Student: The target is uromodulin from Cyprininae, with the sequence: MRWLFLFSNTLILFFNDYLNDKTEAPSDDPCYSYTVLDDPWRATDYQNDSVLMCDRNVNWFGWYRLFIHGQSAQMPNTCIDKYKCGTHAPLWLNGGHPKVEDGVVTRGVCGHWQNNCCYFNTTPIRVKACPGNYYVYEFVRPSICALAYCMLGTSTPPIQLSHQRPIHLVM

The starting design is a 77-residue minibinder: MLKLEDLDEDLQKKLKEFAKEKQEEYRNSEGYGDPESLKRAIQDHAFDLYVYAHQNGYDIENYDEFLEVFKAVYLDQ

Tutor: All structures and binding changes here are computed predictions, and none is confirmed by measurement.

Student: In what direction, if any, would R40S, D44E and F47I together move binding?

Tutor: Downward, by prediction. In the starting binder's second helix, Arg40 forms a salt bridge with the target's Asp49, and Asp44 forms one with Lys82 while hydrogen bonding to Tyr83. Phe47 lies against the target's His88, Trp113, Phe120, Ile144 and Ala146. The candidate has no reliable pose, and blame cannot be divided among its substitutions. The starting design remains the template, our best so far.

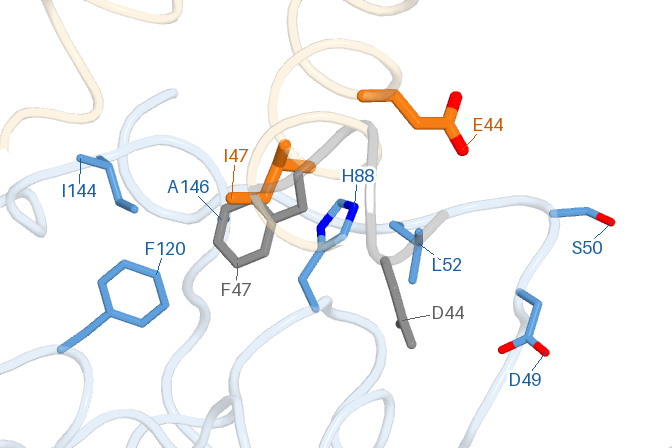
F47I and D44E near target Asp49, His88 and Phe120, with old side chains gray, new ones orange and target residues blue. Throughout, dashed lines are the polar contacts of just the one model drawn; the text follows the consensus of the predictions, so the two can differ.

Student: What does Q43M do to complex formation?

Tutor: It is predicted to favour it. Gln43, on the same helix, hydrogen bonds to the backbone of target Asp49 and rests on Tyr83. Methionine gives up that bond but lies against both residues, suggesting that nonpolar contact is worth more here. Met43 enters the template.

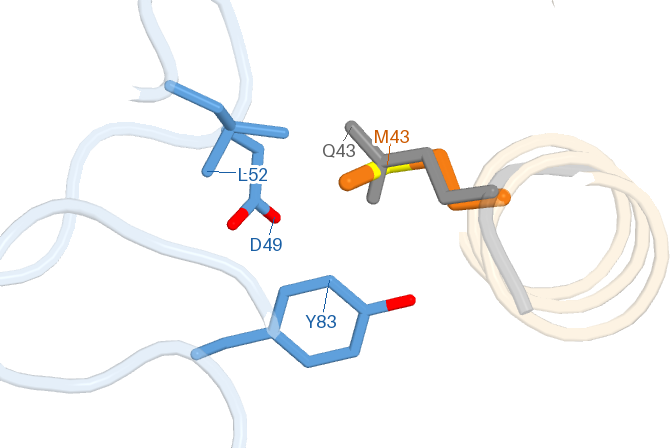
Q43M beside target Asp49, Leu52 and Tyr83.

Student: What is the expected outcome of Y63F?

Tutor: Binding is expected to diminish. Tyr63, on the binder's third helix, both touches and hydrogen bonds to target His88. Phenylalanine keeps the contact but lacks the hydroxyl, and the lost bond is the likely cost. Tyr63 stays.

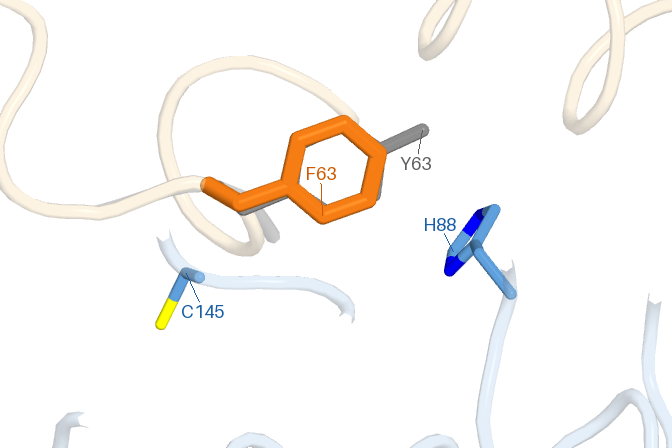
Y63F with target His88 and Cys145.

Student: What does V51I do to affinity?

Tutor: It raises predicted affinity greatly. Val51, on the second helix, touches target Phe120, while the slightly larger isoleucine also reaches Tyr119. Fuller coverage of this aromatic patch seems to outweigh binder Glu36 now sitting near the similarly charged target Asp49. Ile51 is carried forward.

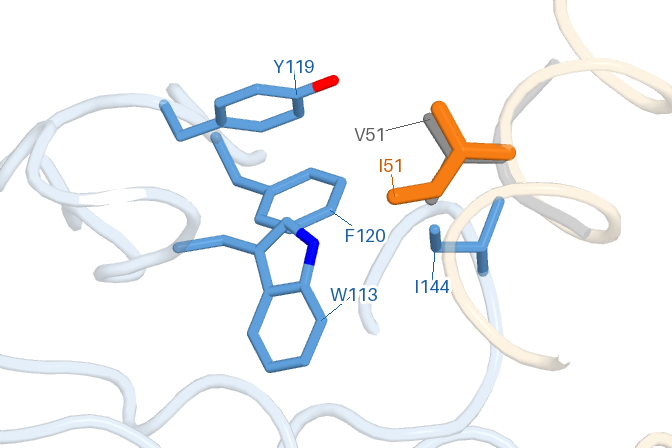
V51I with target Trp113, Tyr119, Phe120 and Ile144.

Student: Which way would D44E alone move binding?

Tutor: Sharply downward in the prediction. Glutamate keeps the salt bridge to target Lys82, but loses aspartate's hydrogen bonds and packing with Tyr83 and leans on Trp113 instead. Binder Tyr63 also loses a contact with target Ala146. The charge is unchanged, so side-chain length appears to matter. Asp44 stays.

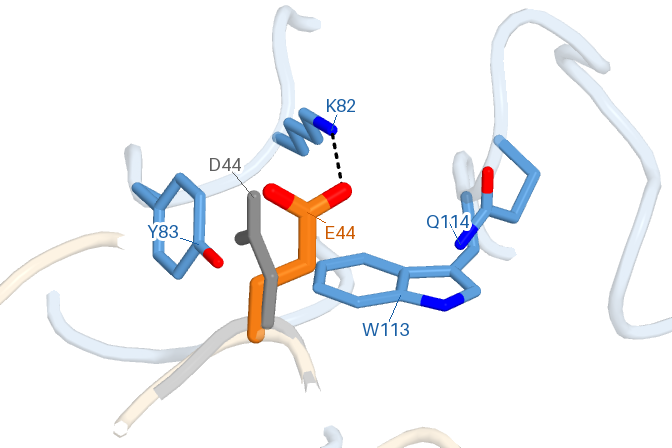
D44E among target Lys82, Tyr83, Trp113 and Gln114.

Student: How do H45N and F47Y affect complex formation?

Tutor: They are predicted to favour it. Tyr47 keeps the ring's contacts with target His88, Trp113, Phe120 and Ala146, drops those with Ala89 and Ile144, and adds hydrogen bonds to the backbone of Cys145 and Ala146. Position 45 has no lasting target contact with either residue. The new hydroxyl is a plausible explanation, though this candidate does not isolate it. Both substitutions join the template.

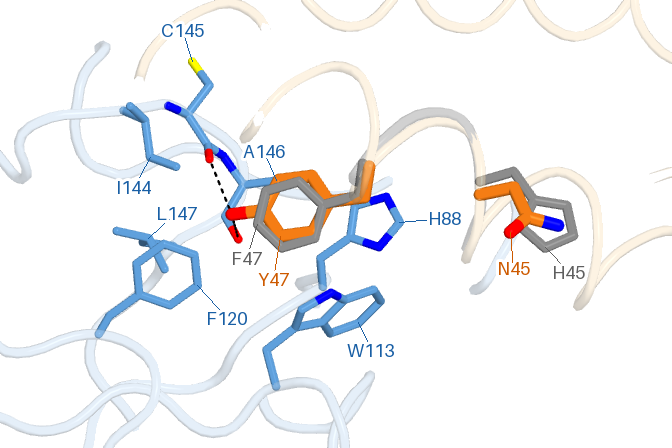
F47Y and H45N, with target His88, Trp113, Phe120, Cys145 and Ala146.

Student: What should we expect from M43E, Y47V and H54V?

Tutor: Predicted binding is much diminished, and no dependable pose emerges. In the template, Met43 touches target Asp49, Leu52 and Tyr83, and His54 touches Ile144. Glutamate could repel Asp49, while valine at 47 offers neither ring nor hydroxyl, but the individual effects are unknown. The template stands.

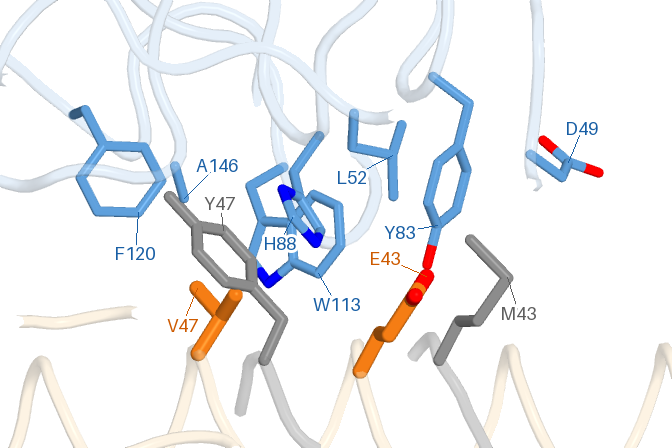
Y47V and M43E with target Asp49, Tyr83, His88 and Trp113.

Student: And what does D34N do to affinity?

Tutor: Nothing meaningful; predicted affinity holds steady. This binder loop position makes no persistent target contact as aspartate or asparagine, which probably explains why its charge matters little. The template keeps Asp34.

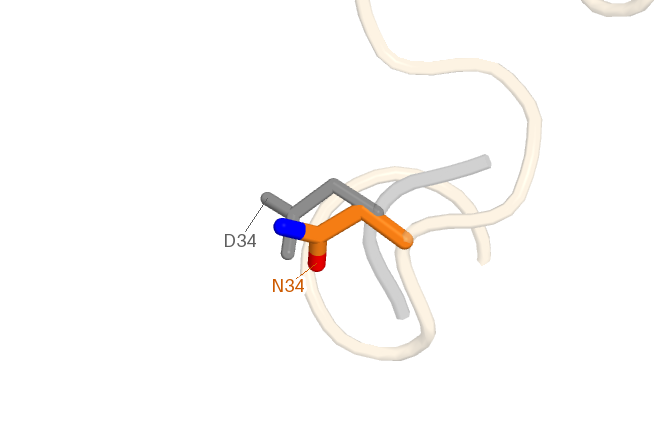
D34N, with no target residue close enough to draw.

Student: Where would K39R, Y47M and H54Y take binding?

Tutor: Far downward, as modelled. Arg39 still touches target Asp49, and Tyr54 still touches Ile144. Met47, however, loses Phe120 and the backbone bonds to Cys145 and Ala146. Binder Tyr50 also loses its bond to the Cys145 backbone, and Tyr63 loses its His88 bond and Ala146 contact. This suggests that Tyr47 supports its neighbours, although the other substitutions may contribute. None is kept.

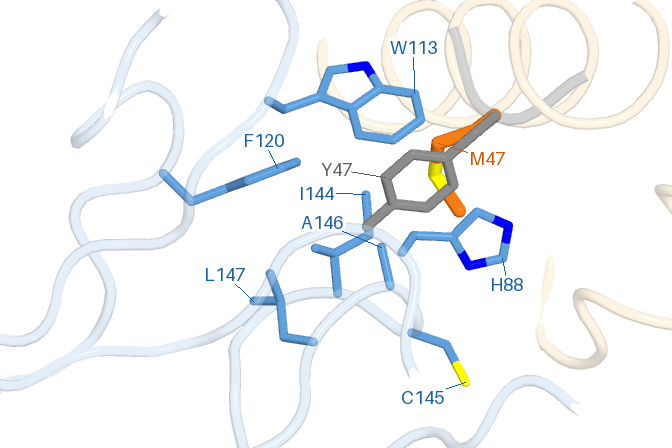
Y47M with target His88, Trp113, Phe120, Cys145 and Ala146.

Student: What is predicted for complex formation with M43R, Y47L and I51A?

Tutor: It is strongly disfavoured, and the binder cannot be placed with confidence. The candidate puts a charge where Met43 packs and shrinks both binder residues that cover target Phe120. Lost nonpolar contact is a reasonable guess, but no single substitution can be blamed. The template is unchanged.

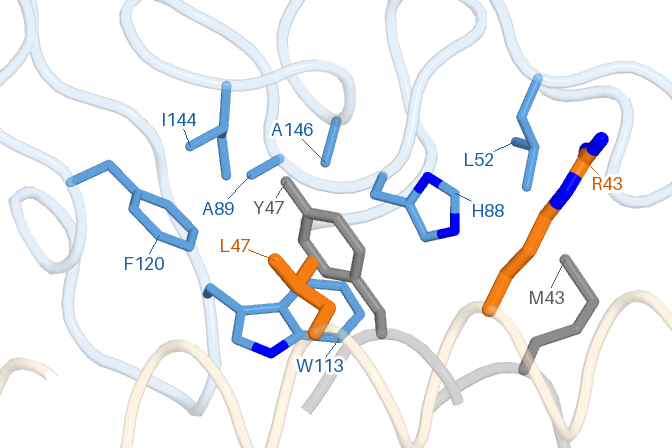
Y47L and M43R with target Leu52, His88, Trp113 and Phe120.

Student: What is the likely outcome of D48Y with I51S?

Tutor: Binding is predicted to be far weaker, with no trustworthy pose. The template's Asp48 hydrogen bonds to target Trp113 and Gln114, and a bulky tyrosine may not fit that arrangement. Serine is small and polar where Ile51 meets aromatic rings. Either could hurt, and neither is adopted.

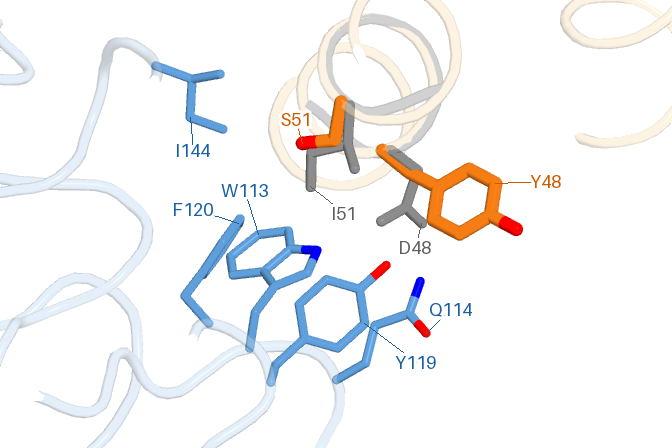
I51S and D48Y laid onto the template's pose, with target Trp113, Gln114, Tyr119 and Phe120.

Student: What do K39N and I51H do to affinity?

Tutor: They lower predicted affinity greatly, leaving the pose uncertain. Asparagine removes the binder's positive charge beside target Asp49, and histidine brings a polar ring where isoleucine packs on Tyr119 and Phe120. Their effects cannot be separated, so Lys39 and Ile51 both remain.

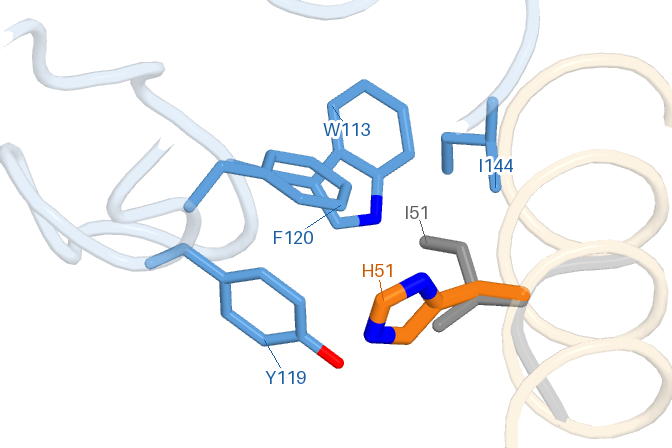
I51H laid onto the template's pose, with target Trp113, Tyr119, Phe120 and Ile144.

Student: In what direction, if any, would E24K move binding?

Tutor: In the prediction it stays about where it is. Position 24, on the binder's first helix, has no steady contact with the target before or after, so even a charge reversal seems to pass unnoticed. Glu24 stays.

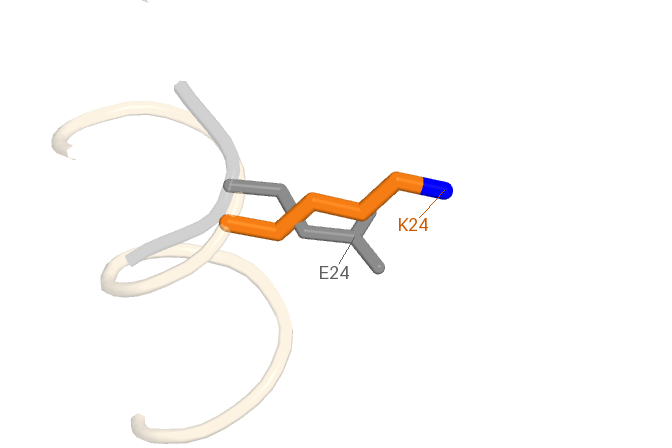
E24K, with no target residue within drawing range.

Student: How does complex formation respond to Y63Q?

Tutor: It is predicted to be strongly disfavoured, with no credible pose. Tyr63 packs against target His88 and Ala146 and hydrogen bonds to His88. Glutamine can form hydrogen bonds but has no ring. Taken with Y63F, this suggests the position needs both ring and hydroxyl, and the template keeps tyrosine.

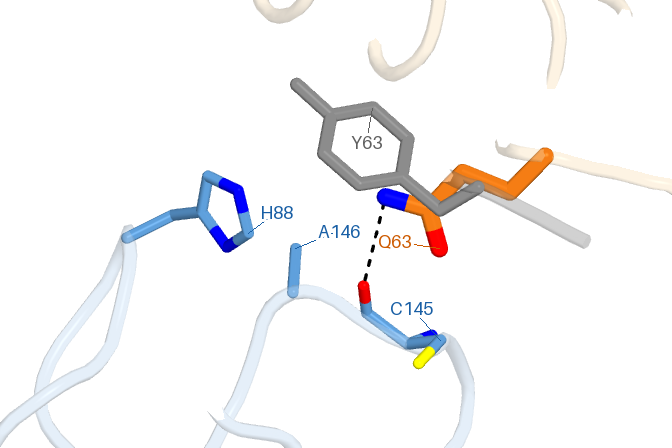
Y63Q with target His88, Cys145 and Ala146.

Student: What is expected of Y47L alone?

Tutor: Binding is expected to be much poorer. Leucine still touches target His88, Trp113 and Ala146, but loses Phe120 and the backbone hydrogen bonds. Binder Tyr50 also lets go of target Cys145, and Tyr63 of Ala146. This single substitution strengthens the inference that Tyr47 organizes the surrounding interface, and that hydrophobicity alone is insufficient. Tyr47 stays.

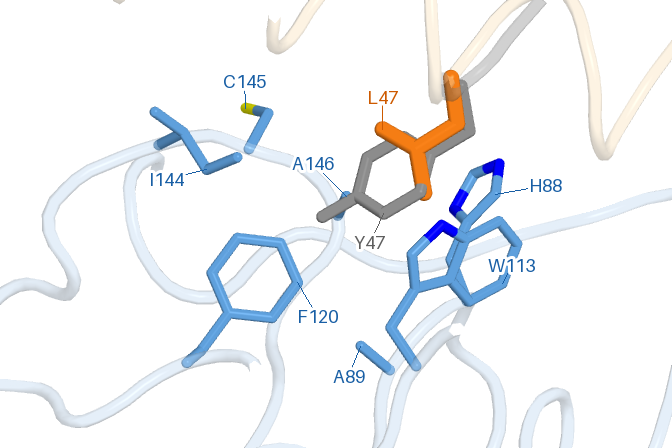
Y47L among target His88, Trp113, Phe120, Cys145 and Ala146.

Student: What do M43L, N62S and D64A do to affinity?

Tutor: They raise it, according to the prediction. Leu43 keeps methionine's contacts with target Asp49 and Tyr83 and trades Leu52 for His88, while binder Ile51 gains contact with target Ile144. Position 62, in a loop, and position 64, on the third helix, make no stable target contact before or after. Better packing may be responsible, but indirect effects from those two remain possible. All three enter the template.

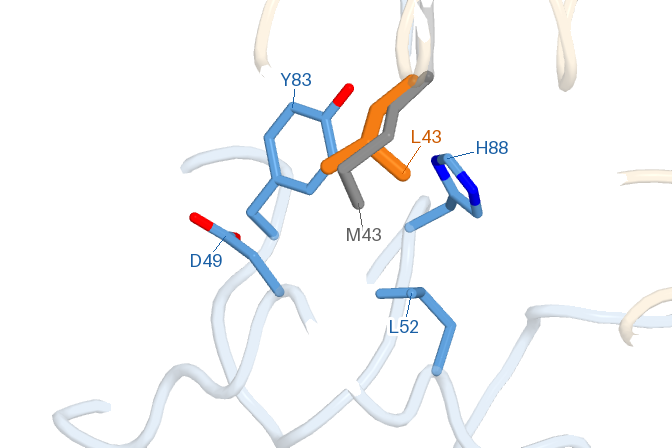
M43L with target Asp49, Leu52, Tyr83 and His88.

Student: Which way would L43K move binding?

Tutor: Downward, by prediction. Lysine still packs on target Tyr83 and His88 and makes a salt bridge to Asp49, and binder Tyr63 gains contact with target Leu52. But the binder's Lys39 and Arg40 lose their own salt bridges to Asp49. The new charge appears to compete for a partner that is already engaged. Leu43 stays.

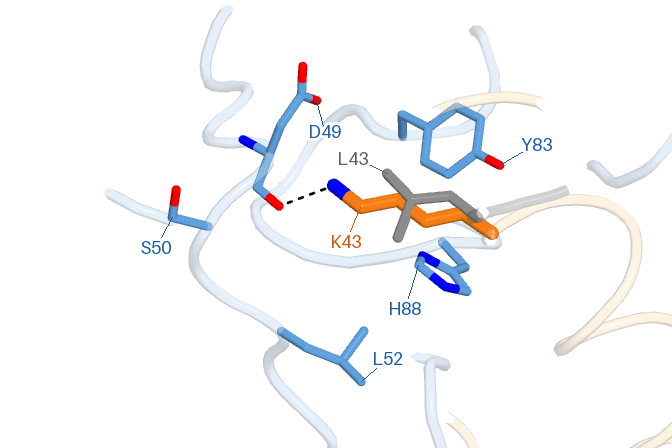
L43K with target Asp49, Leu52, Tyr83 and His88.

Student: How would K39E, R40L and L43M affect complex formation?

Tutor: They are predicted to disfavour it strongly, and no convincing pose results. The binder loses the positive charges that pair with target Asp49 and gains a negative one there. Since methionine served at 43 in earlier templates, the charge changes are the likelier cause, though they are not isolated. The template stands.

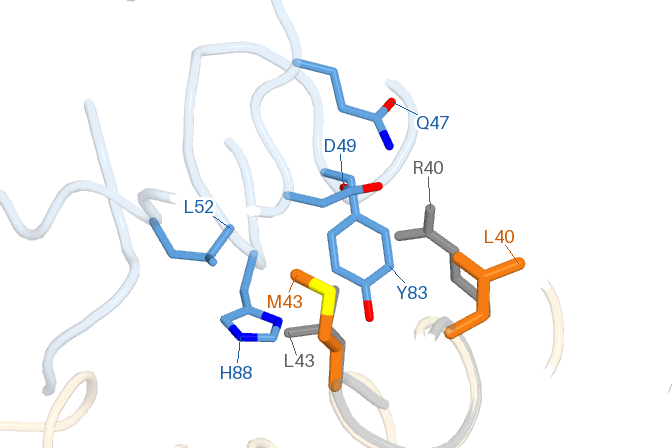
L43M and R40L laid onto the template's pose, with target Asp49, Tyr83 and His88.

Student: Which design is best overall?

Tutor: The one carrying Q43L, H45N, F47Y, V51I, N62S and D64A. It has a confidently modelled interface and is predicted to bind far better than the start. Its sequence is: MLKLEDLDEDLQKKLKEFAKEKQEEYRNSEGYGDPESLKRAILDNAYDLYIYAHQNGYDIESYAEFLEVFKAVYLDQ

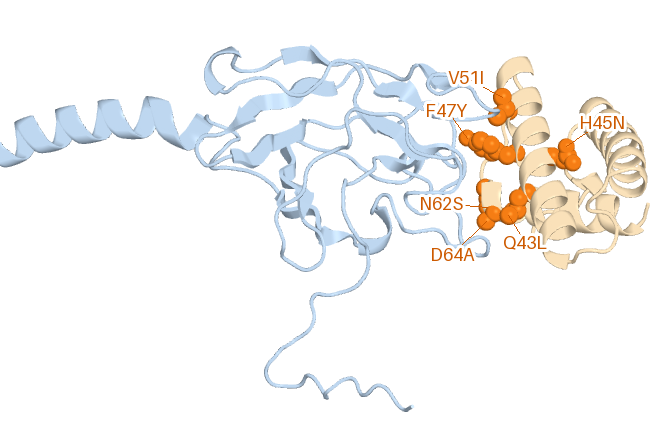
The final complex, with the target pale blue, the binder pale orange and side chains that differ from the start as orange spheres.

Student: So what does this target want from a binder?

Tutor: The predictions favour an interface carried by the second helix, supported by Tyr63 from the third. At binder position 47 they favour tyrosine, whose ring meets target His88, Trp113 and Phe120 and whose hydroxyl can reach the backbone of Cys145 and Ala146. Position 63 also prefers tyrosine, for target His88. Isoleucine suits 51, against target Phe120 and Ile144, and leucine or methionine suits 43, against target Tyr83.

Around that core, the best design has Lys39 and Arg40 paired with target Asp49, and the short Asp44 holding target Lys82 and Tyr83. It also retains Asp48 for target Trp113 and Gln114, and Tyr50 and His54 against target Ile144. Of these, only position 44 is probed alone.

The predictions argue against aliphatic residues at 47, losing the ring or hydroxyl at 63, lengthening Asp44 and putting lysine at 43. Less certainly, they discourage small or polar residues at 51 and removing the positive charges facing target Asp49. The charge changes at 24 and 34, away from the interface, offer no predicted benefit.